# A nanobody against a PqqD family protein, mutation by mutation

Target, a PqqD family protein from *Dyadobacter*: MKYQLTSDQISSKVAGETVILNHNKGAYFGLDEVGVLIWDTLEKGPQTIDSLCDVVTQTYDVDMDTCKEDIDSLLKDLISEKLVEEIK

Starting binder, a nanobody numbered sequentially along its chain: EVQLVESGGGVVQPGGSLRLSCAASGSTLSPSAMAWYRQAPGKQRELVALIYKGGLTESADSVKGRFTISRVNAKDTVYLQMNSLRPEDTALYYCYMEFSTDTTTEEYWGQGTLVTVSS

Modelled complex:
């Protein structure tokens, strides 16, 4: 399963956080440092959970199983807000 | 039965800070989302900030850069750090939590805690 950013938002960085403007809600979304790394990686193109975990574990000291669970949880959040979508 | 317990409201001068907290009791599930809403006199209730289970946050444009929502992992507790408060932030602030199962979504509201920003 691959994941990619949808085309409906604008992002910028403020003090180490990504701020995402949702055009339809007039609201801002936020991500912490790990979330920013995941978001930046997705901006390069479609990713799998495994490829995202590889990027995260190269930067942060976290075991792979925990990383996959945390990334899966964040991706579900992002999908629920239409910021990310699944592709095959 | 889930009950939400809010604290931290009060009276503060413009430019001041407050930290609201809300804890759930009686829950066997972790919330899928936690949020703070507010309602000023004569206004509709509005979302202030929300945090999802996976850590994605959402905030209203009117509080961008001033308010930060956070949660404590392994506890059903949500915080709202309010900095650079303005008179326009005066409102009754409600804690909100959502608990989802495969088939249902249950919503719970706190009683509200009053924040007054006045000189």

Every structure and every binding outcome described here comes out of a computer model; none was measured at the bench.

## Step 1: L56P and S59D

Both mutations fall in CDR2, the nanobody's second variable loop. Leu56 packs among the target's Phe29, Leu31, Asp77, Leu78, Glu81 and Leu83, a mostly nonpolar neighborhood. Ser59 pairs backbone to backbone with the target's Tyr28.

The double mutant ranks far worse than the starting design, which remains the running best. The model is unsure where Pro56 and Asp59 sit, so there are no new contacts to read. Proline's restricted backbone may be a handicap in this loop, but the pair does not show which mutation does the harm.

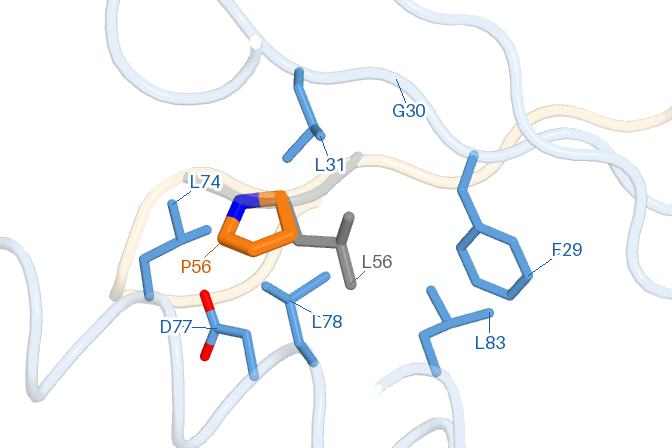
L56P, with the old side chain in gray, the new one in orange and target residues including Phe29, Leu31, Asp77 and Leu78 in blue, laid onto the earlier design's pose. The close-ups each come from a single predicted structure, whose polar contacts are dashed; the description keeps to bonds found in a majority of the models.

## Step 2: L56F and S59L

The same two CDR2 positions change again, this time to larger nonpolar side chains. Leu56 still starts from its cluster around the target's Phe29 and Leu78, and Ser59 from its backbone pairing with Tyr28.

This variant is inferior by the score, and by a large margin, so the running best stays. Neither new side chain is placed with confidence. Phe56 keeps the greasy character of leucine but is bulkier, so poor fit is a possible reason; Leu59 could equally be responsible.

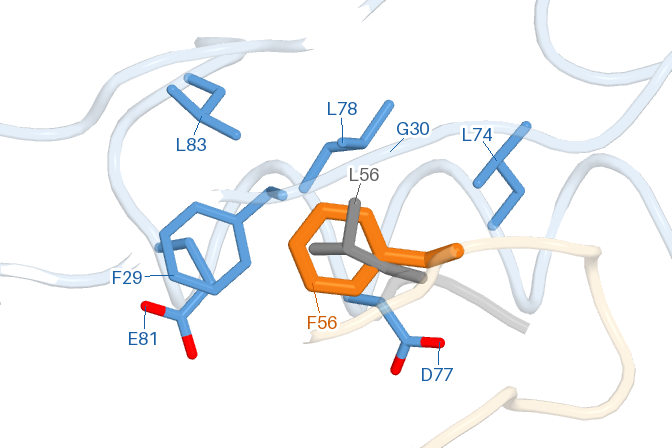
L56F beside target residues Phe29, Asp77, Leu78, Glu81 and Leu83.

## Step 3: T57M

Thr57, also in CDR2, makes two kinds of hydrogen bond with the target's Gly30: one between the two backbones, and one from its own side chain to the Gly30 backbone. Methionine can keep only the first.

The prediction puts the variant level with the running best, which is not replaced. Met57 retains the backbone pairing and now packs against the target's Gly30 and Leu31. The new nonpolar contact probably offsets the lost side-chain hydrogen bond.

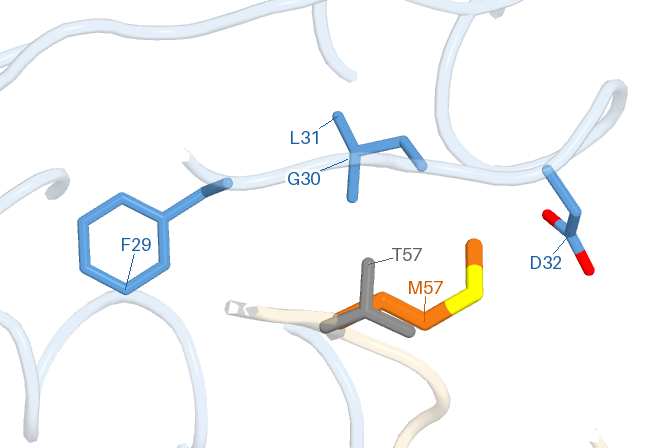
T57M beside target residues Phe29, Gly30, Leu31 and Asp32.

## Step 4: K53N and S59R

Lys53 sits in CDR2 with only a marginal contact to the target's Asp77. Ser59 brings its backbone pairing with Tyr28.

The pair ranks about the same as the running best, and is not carried forward. Asn53 makes equally slight contact, now with the target's Ser73 and Asp77, while Arg59 preserves the backbone pairing. That pairing does not depend on the serine side chain, which probably explains why the exchange costs so little.

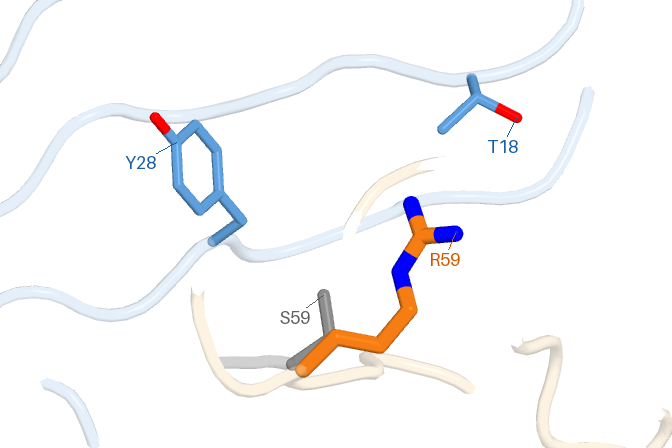
S59R beside target residues Thr18 and Tyr28.

## Step 5: G55D and S59K

Gly55, in the middle of CDR2, uses its backbone to hydrogen-bond the target's Asp77. Ser59 is again the residue paired with Tyr28.

Once more the score hardly moves, and the running best stands. Asp55 keeps the hydrogen bond to Asp77 but places its negative charge near the target's Asp32. Lys59 keeps its backbone pairing and adds a salt bridge with the target's Glu17, while Leu56 loses its contact with Leu83. Favorable and unfavorable changes may cancel, though the pair cannot prove it.

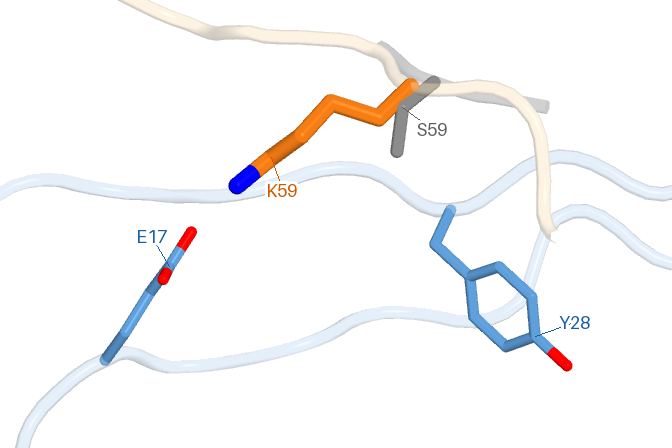
S59K beside target residues Glu17 and Tyr28.

## Step 6: G55S

Here Gly55 changes alone, to a small polar residue. What is at stake is the same backbone hydrogen bond to the target's Asp77.

G55S is predicted to diminish binding, and the running best is kept. Because this is a single mutation, the loss belongs to it. The model gives Ser55 no reliable placement, and the contacts do not explain the result. Size alone is a poor explanation, since the larger Asp55 is tolerated alongside S59K.

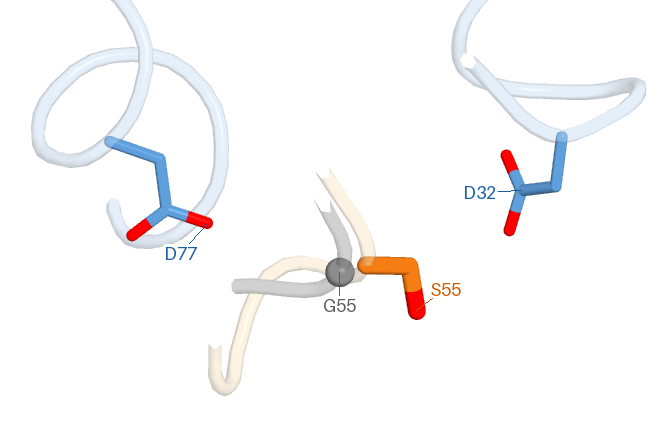
G55S beside target residues Asp32 and Asp77.

## Step 7: Y52N and S59L

Tyr52, at the start of the CDR2 contact region, packs on the target's Asp77 and Glu81 and hydrogen-bonds to Glu81. Ser59 holds its backbone pairing with Tyr28.

The double mutant comes out far behind in the prediction and is dropped. Neither Asn52 nor Leu59 has a dependable position. Asparagine is polar but lacks tyrosine's broad aromatic ring, so lost packing is a reasonable suspicion, with Leu59 a second suspect.

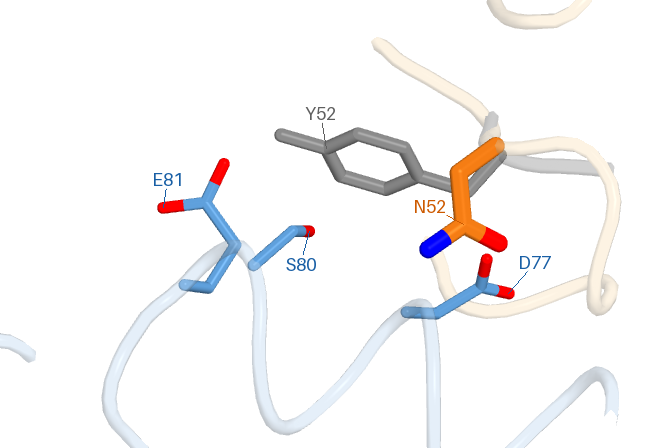
Y52N beside target residues Asp77, Ser80 and Glu81, laid onto the earlier design's pose.

## Step 8: G55L and E58F

Gly55 contributes its backbone hydrogen bond to Asp77. Glu58, further along CDR2, forms a salt bridge with the target's Lys25 and packs on Ala27 and Phe29, but its negative charge also lies near the target's Glu81.

This variant ranks far worse, leaving the running best in place. The model settles on no clear position for either new residue. Phenylalanine has no charge with which to replace the salt bridge, which may contribute; Leu55 may matter just as much.

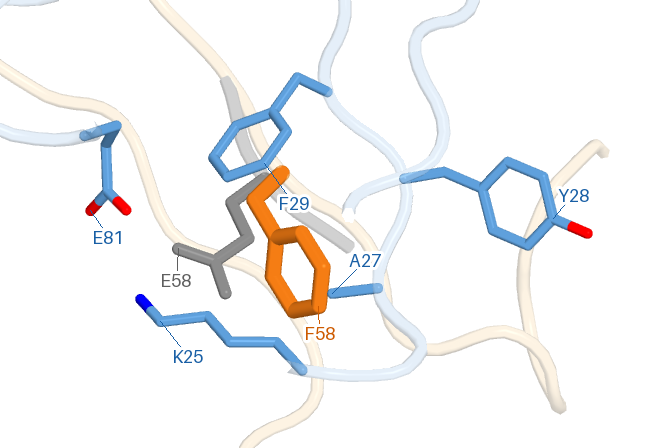
E58F beside target residues Lys25, Ala27, Phe29 and Glu81, laid onto the earlier design's pose.

## Step 9: Y52G and S59L

Tyr52 changes again, now to glycine, which removes the whole side chain that reaches Asp77 and Glu81. Leu59 returns as its partner.

The pair is inferior by the score, though the drop is smaller than with Y52N and S59L. The running best stays. No confident contacts replace the old ones. Losing the tyrosine ring is again a likely cost, but S59L is present in both variants and could share the blame.

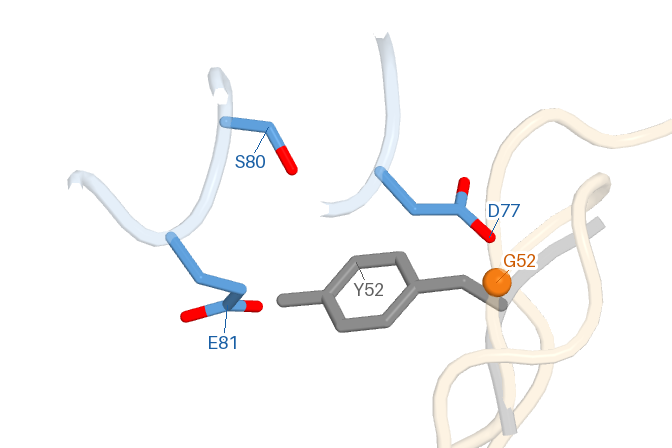
Y52G beside target residues Asp77, Ser80 and Glu81.

## Step 10: G54H and L56F

Gly54, in CDR2, hydrogen-bonds through its backbone to the target's Asp77. Leu56 sits in its nonpolar cluster.

Binding is predicted to diminish sharply, and the running best is unchanged. Both new side chains are left without a trustworthy position. Phe56 has now appeared in two strongly unfavorable pairs, which suggests that extra bulk is unwelcome there, but His54 cannot be excluded.

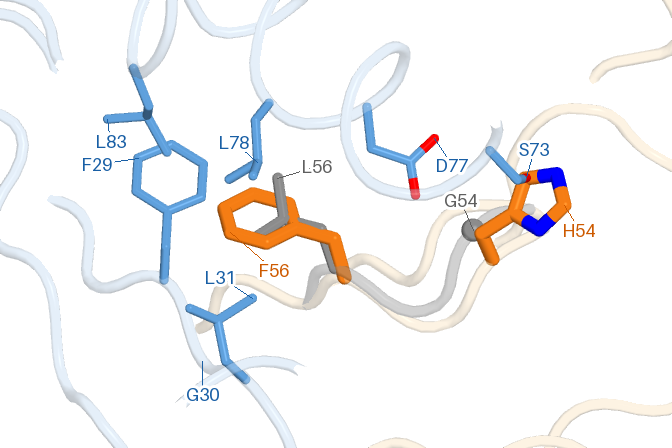
G54H and L56F beside target residues Phe29, Leu31, Ser73, Asp77 and Leu78, laid onto the earlier design's pose.

## Step 11: Y52G and L56I

This step removes the Tyr52 side chain and replaces Leu56 with its isomer, isoleucine. Between them, the old residues touch the target's Phe29, Leu31, Asp77, Leu78, Glu81 and Leu83.

The result is far behind the running best, which carries on. The model cannot place either replacement securely. Isoleucine is as nonpolar as leucine but branches differently, so shape may matter at 56; the missing Tyr52 ring is an equally plausible cause.

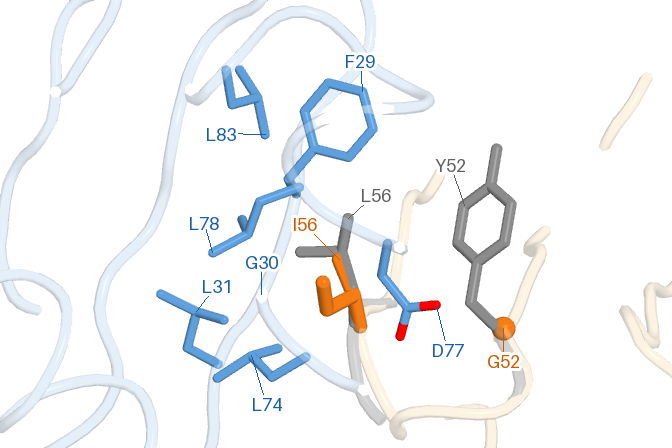
Y52G and L56I beside target residues Phe29, Leu31, Asp77, Leu78 and Leu83, laid onto the earlier design's pose.

## Step 12: Y52L and T57L

Tyr52 supplies packing and a hydrogen bond at Glu81; Thr57 supplies its two hydrogen bonds to Gly30. Both become leucine.

By the score the variant is much inferior, and it is not carried forward. The predicted positions of both leucines are uncertain. Leu52 has neither the ring nor the hydroxyl of tyrosine, a likely part of the loss, although the contribution of Leu57 is not separated.

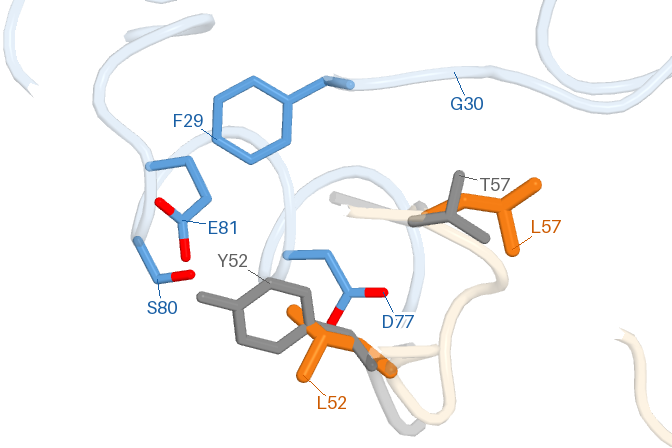
Y52L and T57L beside target residues Phe29, Gly30, Asp77 and Glu81.

## Step 13: K53N and G54W

Lys53 only grazes the target's Asp77, whereas Gly54 hydrogen-bonds to it through the backbone. The mutations bring in a small polar residue and a very large aromatic one.

The variant ranks far worse, so the running best holds. Neither residue has a firm placement. Asn53 was nearly neutral beside S59R, so suspicion leans toward Trp54, whose bulky, mostly nonpolar ring may suit the acidic surroundings poorly.

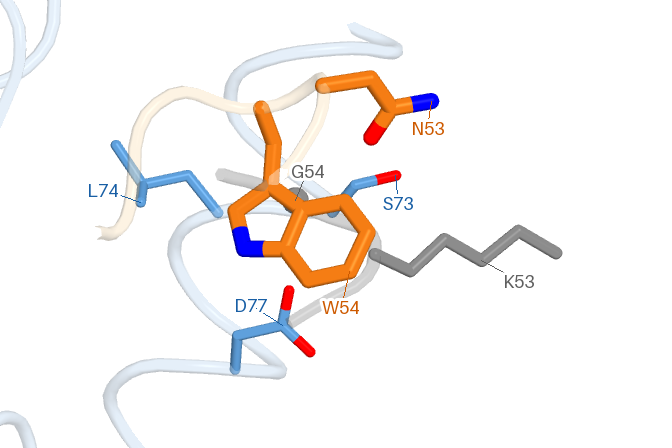
K53N and G54W beside target residues Ser73, Leu74 and Asp77.

## Step 14: G54H and T101D

Gly54 again gives up its place, this time with a mutation in CDR3, the third variable loop, where Thr101 makes no lasting contact with the target.

The score is essentially unchanged, and the running best remains. His54 packs on the target's Asp70 and Ser73 and hydrogen-bonds to Ser73; Asp101 still makes no lasting contact. In exchange, Gly55 loses its hydrogen bond to Asp77, and Leu56 loses Glu81 and Leu83. These gains and losses may balance. Since His54 is tolerated here, Phe56 looks the likelier culprit in step 10.

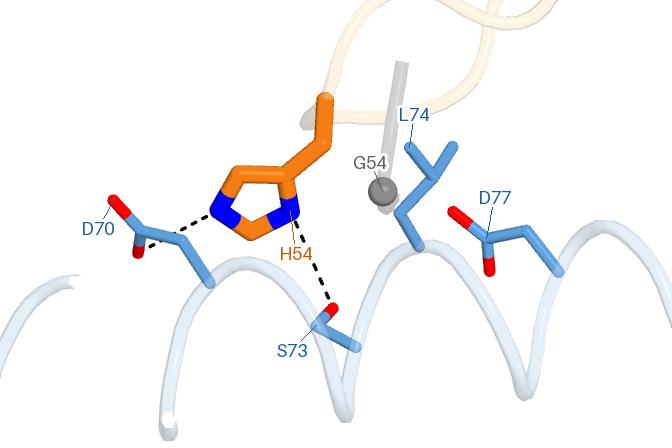
G54H beside target residues Asp70, Ser73, Leu74 and Asp77.

## Step 15: Y52R and E58Q

Tyr52 brings its packing and hydrogen bond at Glu81, and Glu58 its salt bridge with Lys25. Arginine and glutamine take their places.

The pair falls far behind in the prediction and is discarded. Neither new side chain is confidently positioned. Neutral Gln58 cannot form a salt bridge, and Arg52 lacks an aromatic ring; either loss could matter, and the step does not separate them.

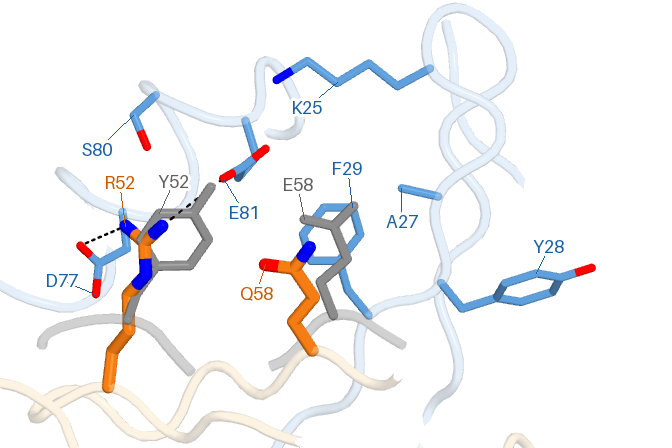
Y52R and E58Q beside target residues Lys25, Phe29, Asp77 and Glu81.

## Step 16: G54K and S59G

Gly54 offers only its backbone hydrogen bond to Asp77, and Ser59 its backbone pairing with Tyr28. One mutation adds a long, positively charged side chain; the other removes a small one.

The double mutant ranks better and becomes the running best. Lys54 forms a salt bridge with the target's Asp70 and packs on Asp70, Ser73 and Leu74. Gly59 keeps the Tyr28 pairing, and the binder's Asp61 gains contact with Gly26. Gly55 loses its bond to Asp77, and Leu56 loses Glu81 and Leu83. The opposite charges at Lys54 and Asp70 likely help, but S59G is not ruled out as a contributor.

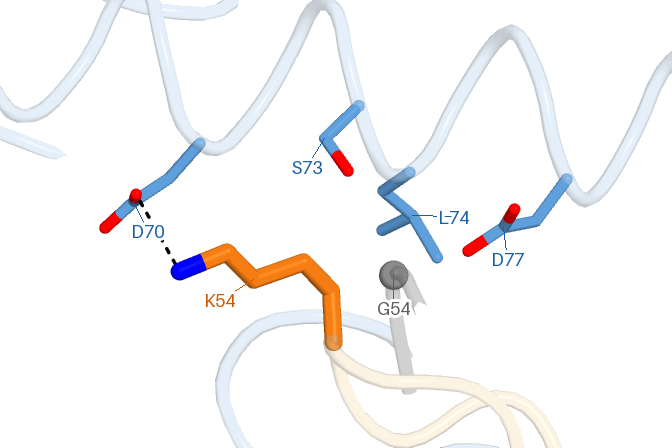
G54K beside target residues Asp70, Ser73, Leu74 and Asp77.

## Step 17: K53R and K54I

Working from the new running best, this step changes marginal Lys53 to arginine and the newly introduced Lys54 to isoleucine.

It ranks far worse, so Lys53 and Lys54 stay. The model commits to no position for either replacement. Isoleucine cannot form the salt bridge with the target's Asp70, a probable source of the loss, although K53R changes at the same time.

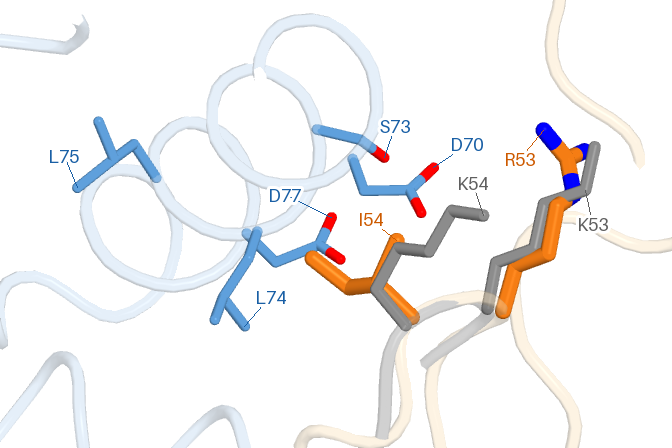
K53R and K54I beside target residues Asp70, Ser73, Leu74 and Asp77, laid onto the earlier design's pose.

## Step 18: T57Y and G59S

Thr57 still makes its two hydrogen bonds to Gly30. Gly59 pairs with Tyr28 through its backbone, and the second mutation restores the original serine.

This variant comes out ahead in the prediction and becomes the running best. Tyr57 keeps the backbone pairing and packs on the target's Thr18, Gly30 and Leu31. Ser59 keeps its own pairing, Gly55 gains one with Asp32, and Lys54 loses Ser73. Tyrosine's larger aromatic surface is a likely benefit, though the return of Ser59 may also help.

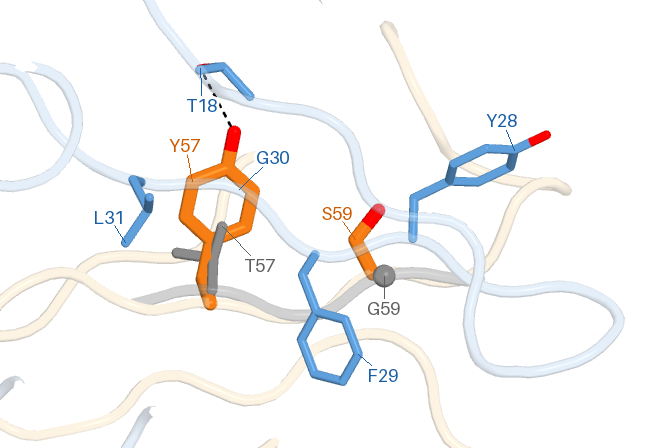
T57Y and G59S beside target residues Thr18, Tyr28, Gly30 and Leu31.

## Step 19: E58K

In the current running best, Glu58 packs on the target's Ala27 and Phe29 with its negative charge near Glu81; the salt bridge with Lys25 is no longer seen. The mutation reverses the charge.

E58K is predicted to boost binding and becomes the running best. Lys58 forms a salt bridge with Glu81 and packs on Phe29 and Glu81, while Gly55 loses its pairing with Asp32. Exchanging like charges for opposite ones is the likely reason, and the gain belongs to this mutation alone.

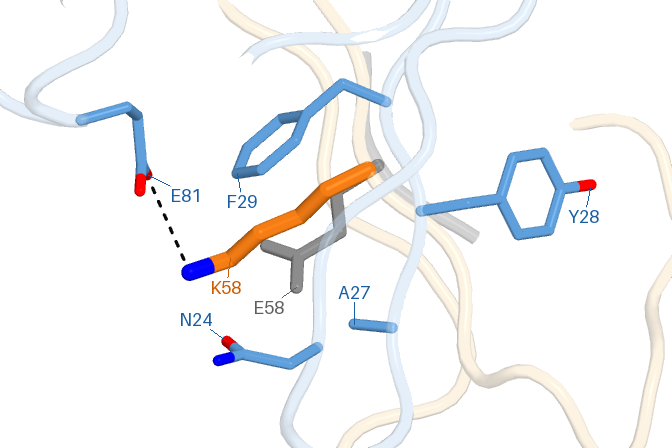
E58K beside target residues Ala27, Phe29 and Glu81.

## The final design

The last running best is the overall best. It differs from the start by G54K, T57Y and E58K, and it ranks far better, with a confidently predicted interface.

Final binder: EVQLVESGGGVVQPGGSLRLSCAASGSTLSPSAMAWYRQAPGKQRELVALIYKKGLYKSADSVKGRFTISRVNAKDTVYLQMNSLRPEDTALYYCYMEFSTDTTTEEYWGQGTLVTVSS

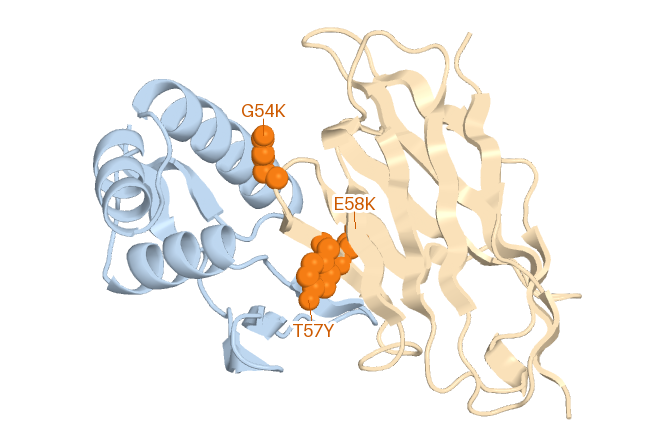
The whole final complex, with the target in pale blue, the binder in pale orange and the side chains that differ from the start as orange spheres.

## What this target wants from a binder

The predictions favor a CDR2 that combines nonpolar packing, backbone pairing and positive charge. At 56, they favor leucine against the target's Phe29, Leu31 and Leu78: proline, phenylalanine and isoleucine all appear in far worse variants, though always with a second mutation. At 52, they favor tyrosine beside Asp77 and Glu81. Asparagine, glycine, leucine and arginine all fare worse there, again only in pairs.

The target's acidic helix residues reward lysine. Lys58 opposite Glu81 is the clearest case, because it was tested alone. Lys54 opposite Asp70 is well supported but arrived with S59G. At 54, histidine is tolerated in one pair, while tryptophan and isoleucine occur only in poor ones.

At 57, a side chain that covers Gly30 and Leu31 while the backbone stays paired looks useful. Tyrosine appears in a better variant, whereas methionine alone brings no gain. At 59, the backbone pairing with Tyr28 matters more clearly than the side chain: serine, glycine, arginine and lysine all keep it, while leucine and aspartate appear only in losing pairs.

Glycine is the safer choice at 55, since serine alone weakens the prediction, although aspartate is tolerated in one pair. Asp61 and Lys64 also touch the target, at Gly26 and Ala27 and at Tyr28 respectively, but neither was varied. Above all, the predictions advise against giving up Tyr52 or Leu56, and against placing negative charge near Glu81.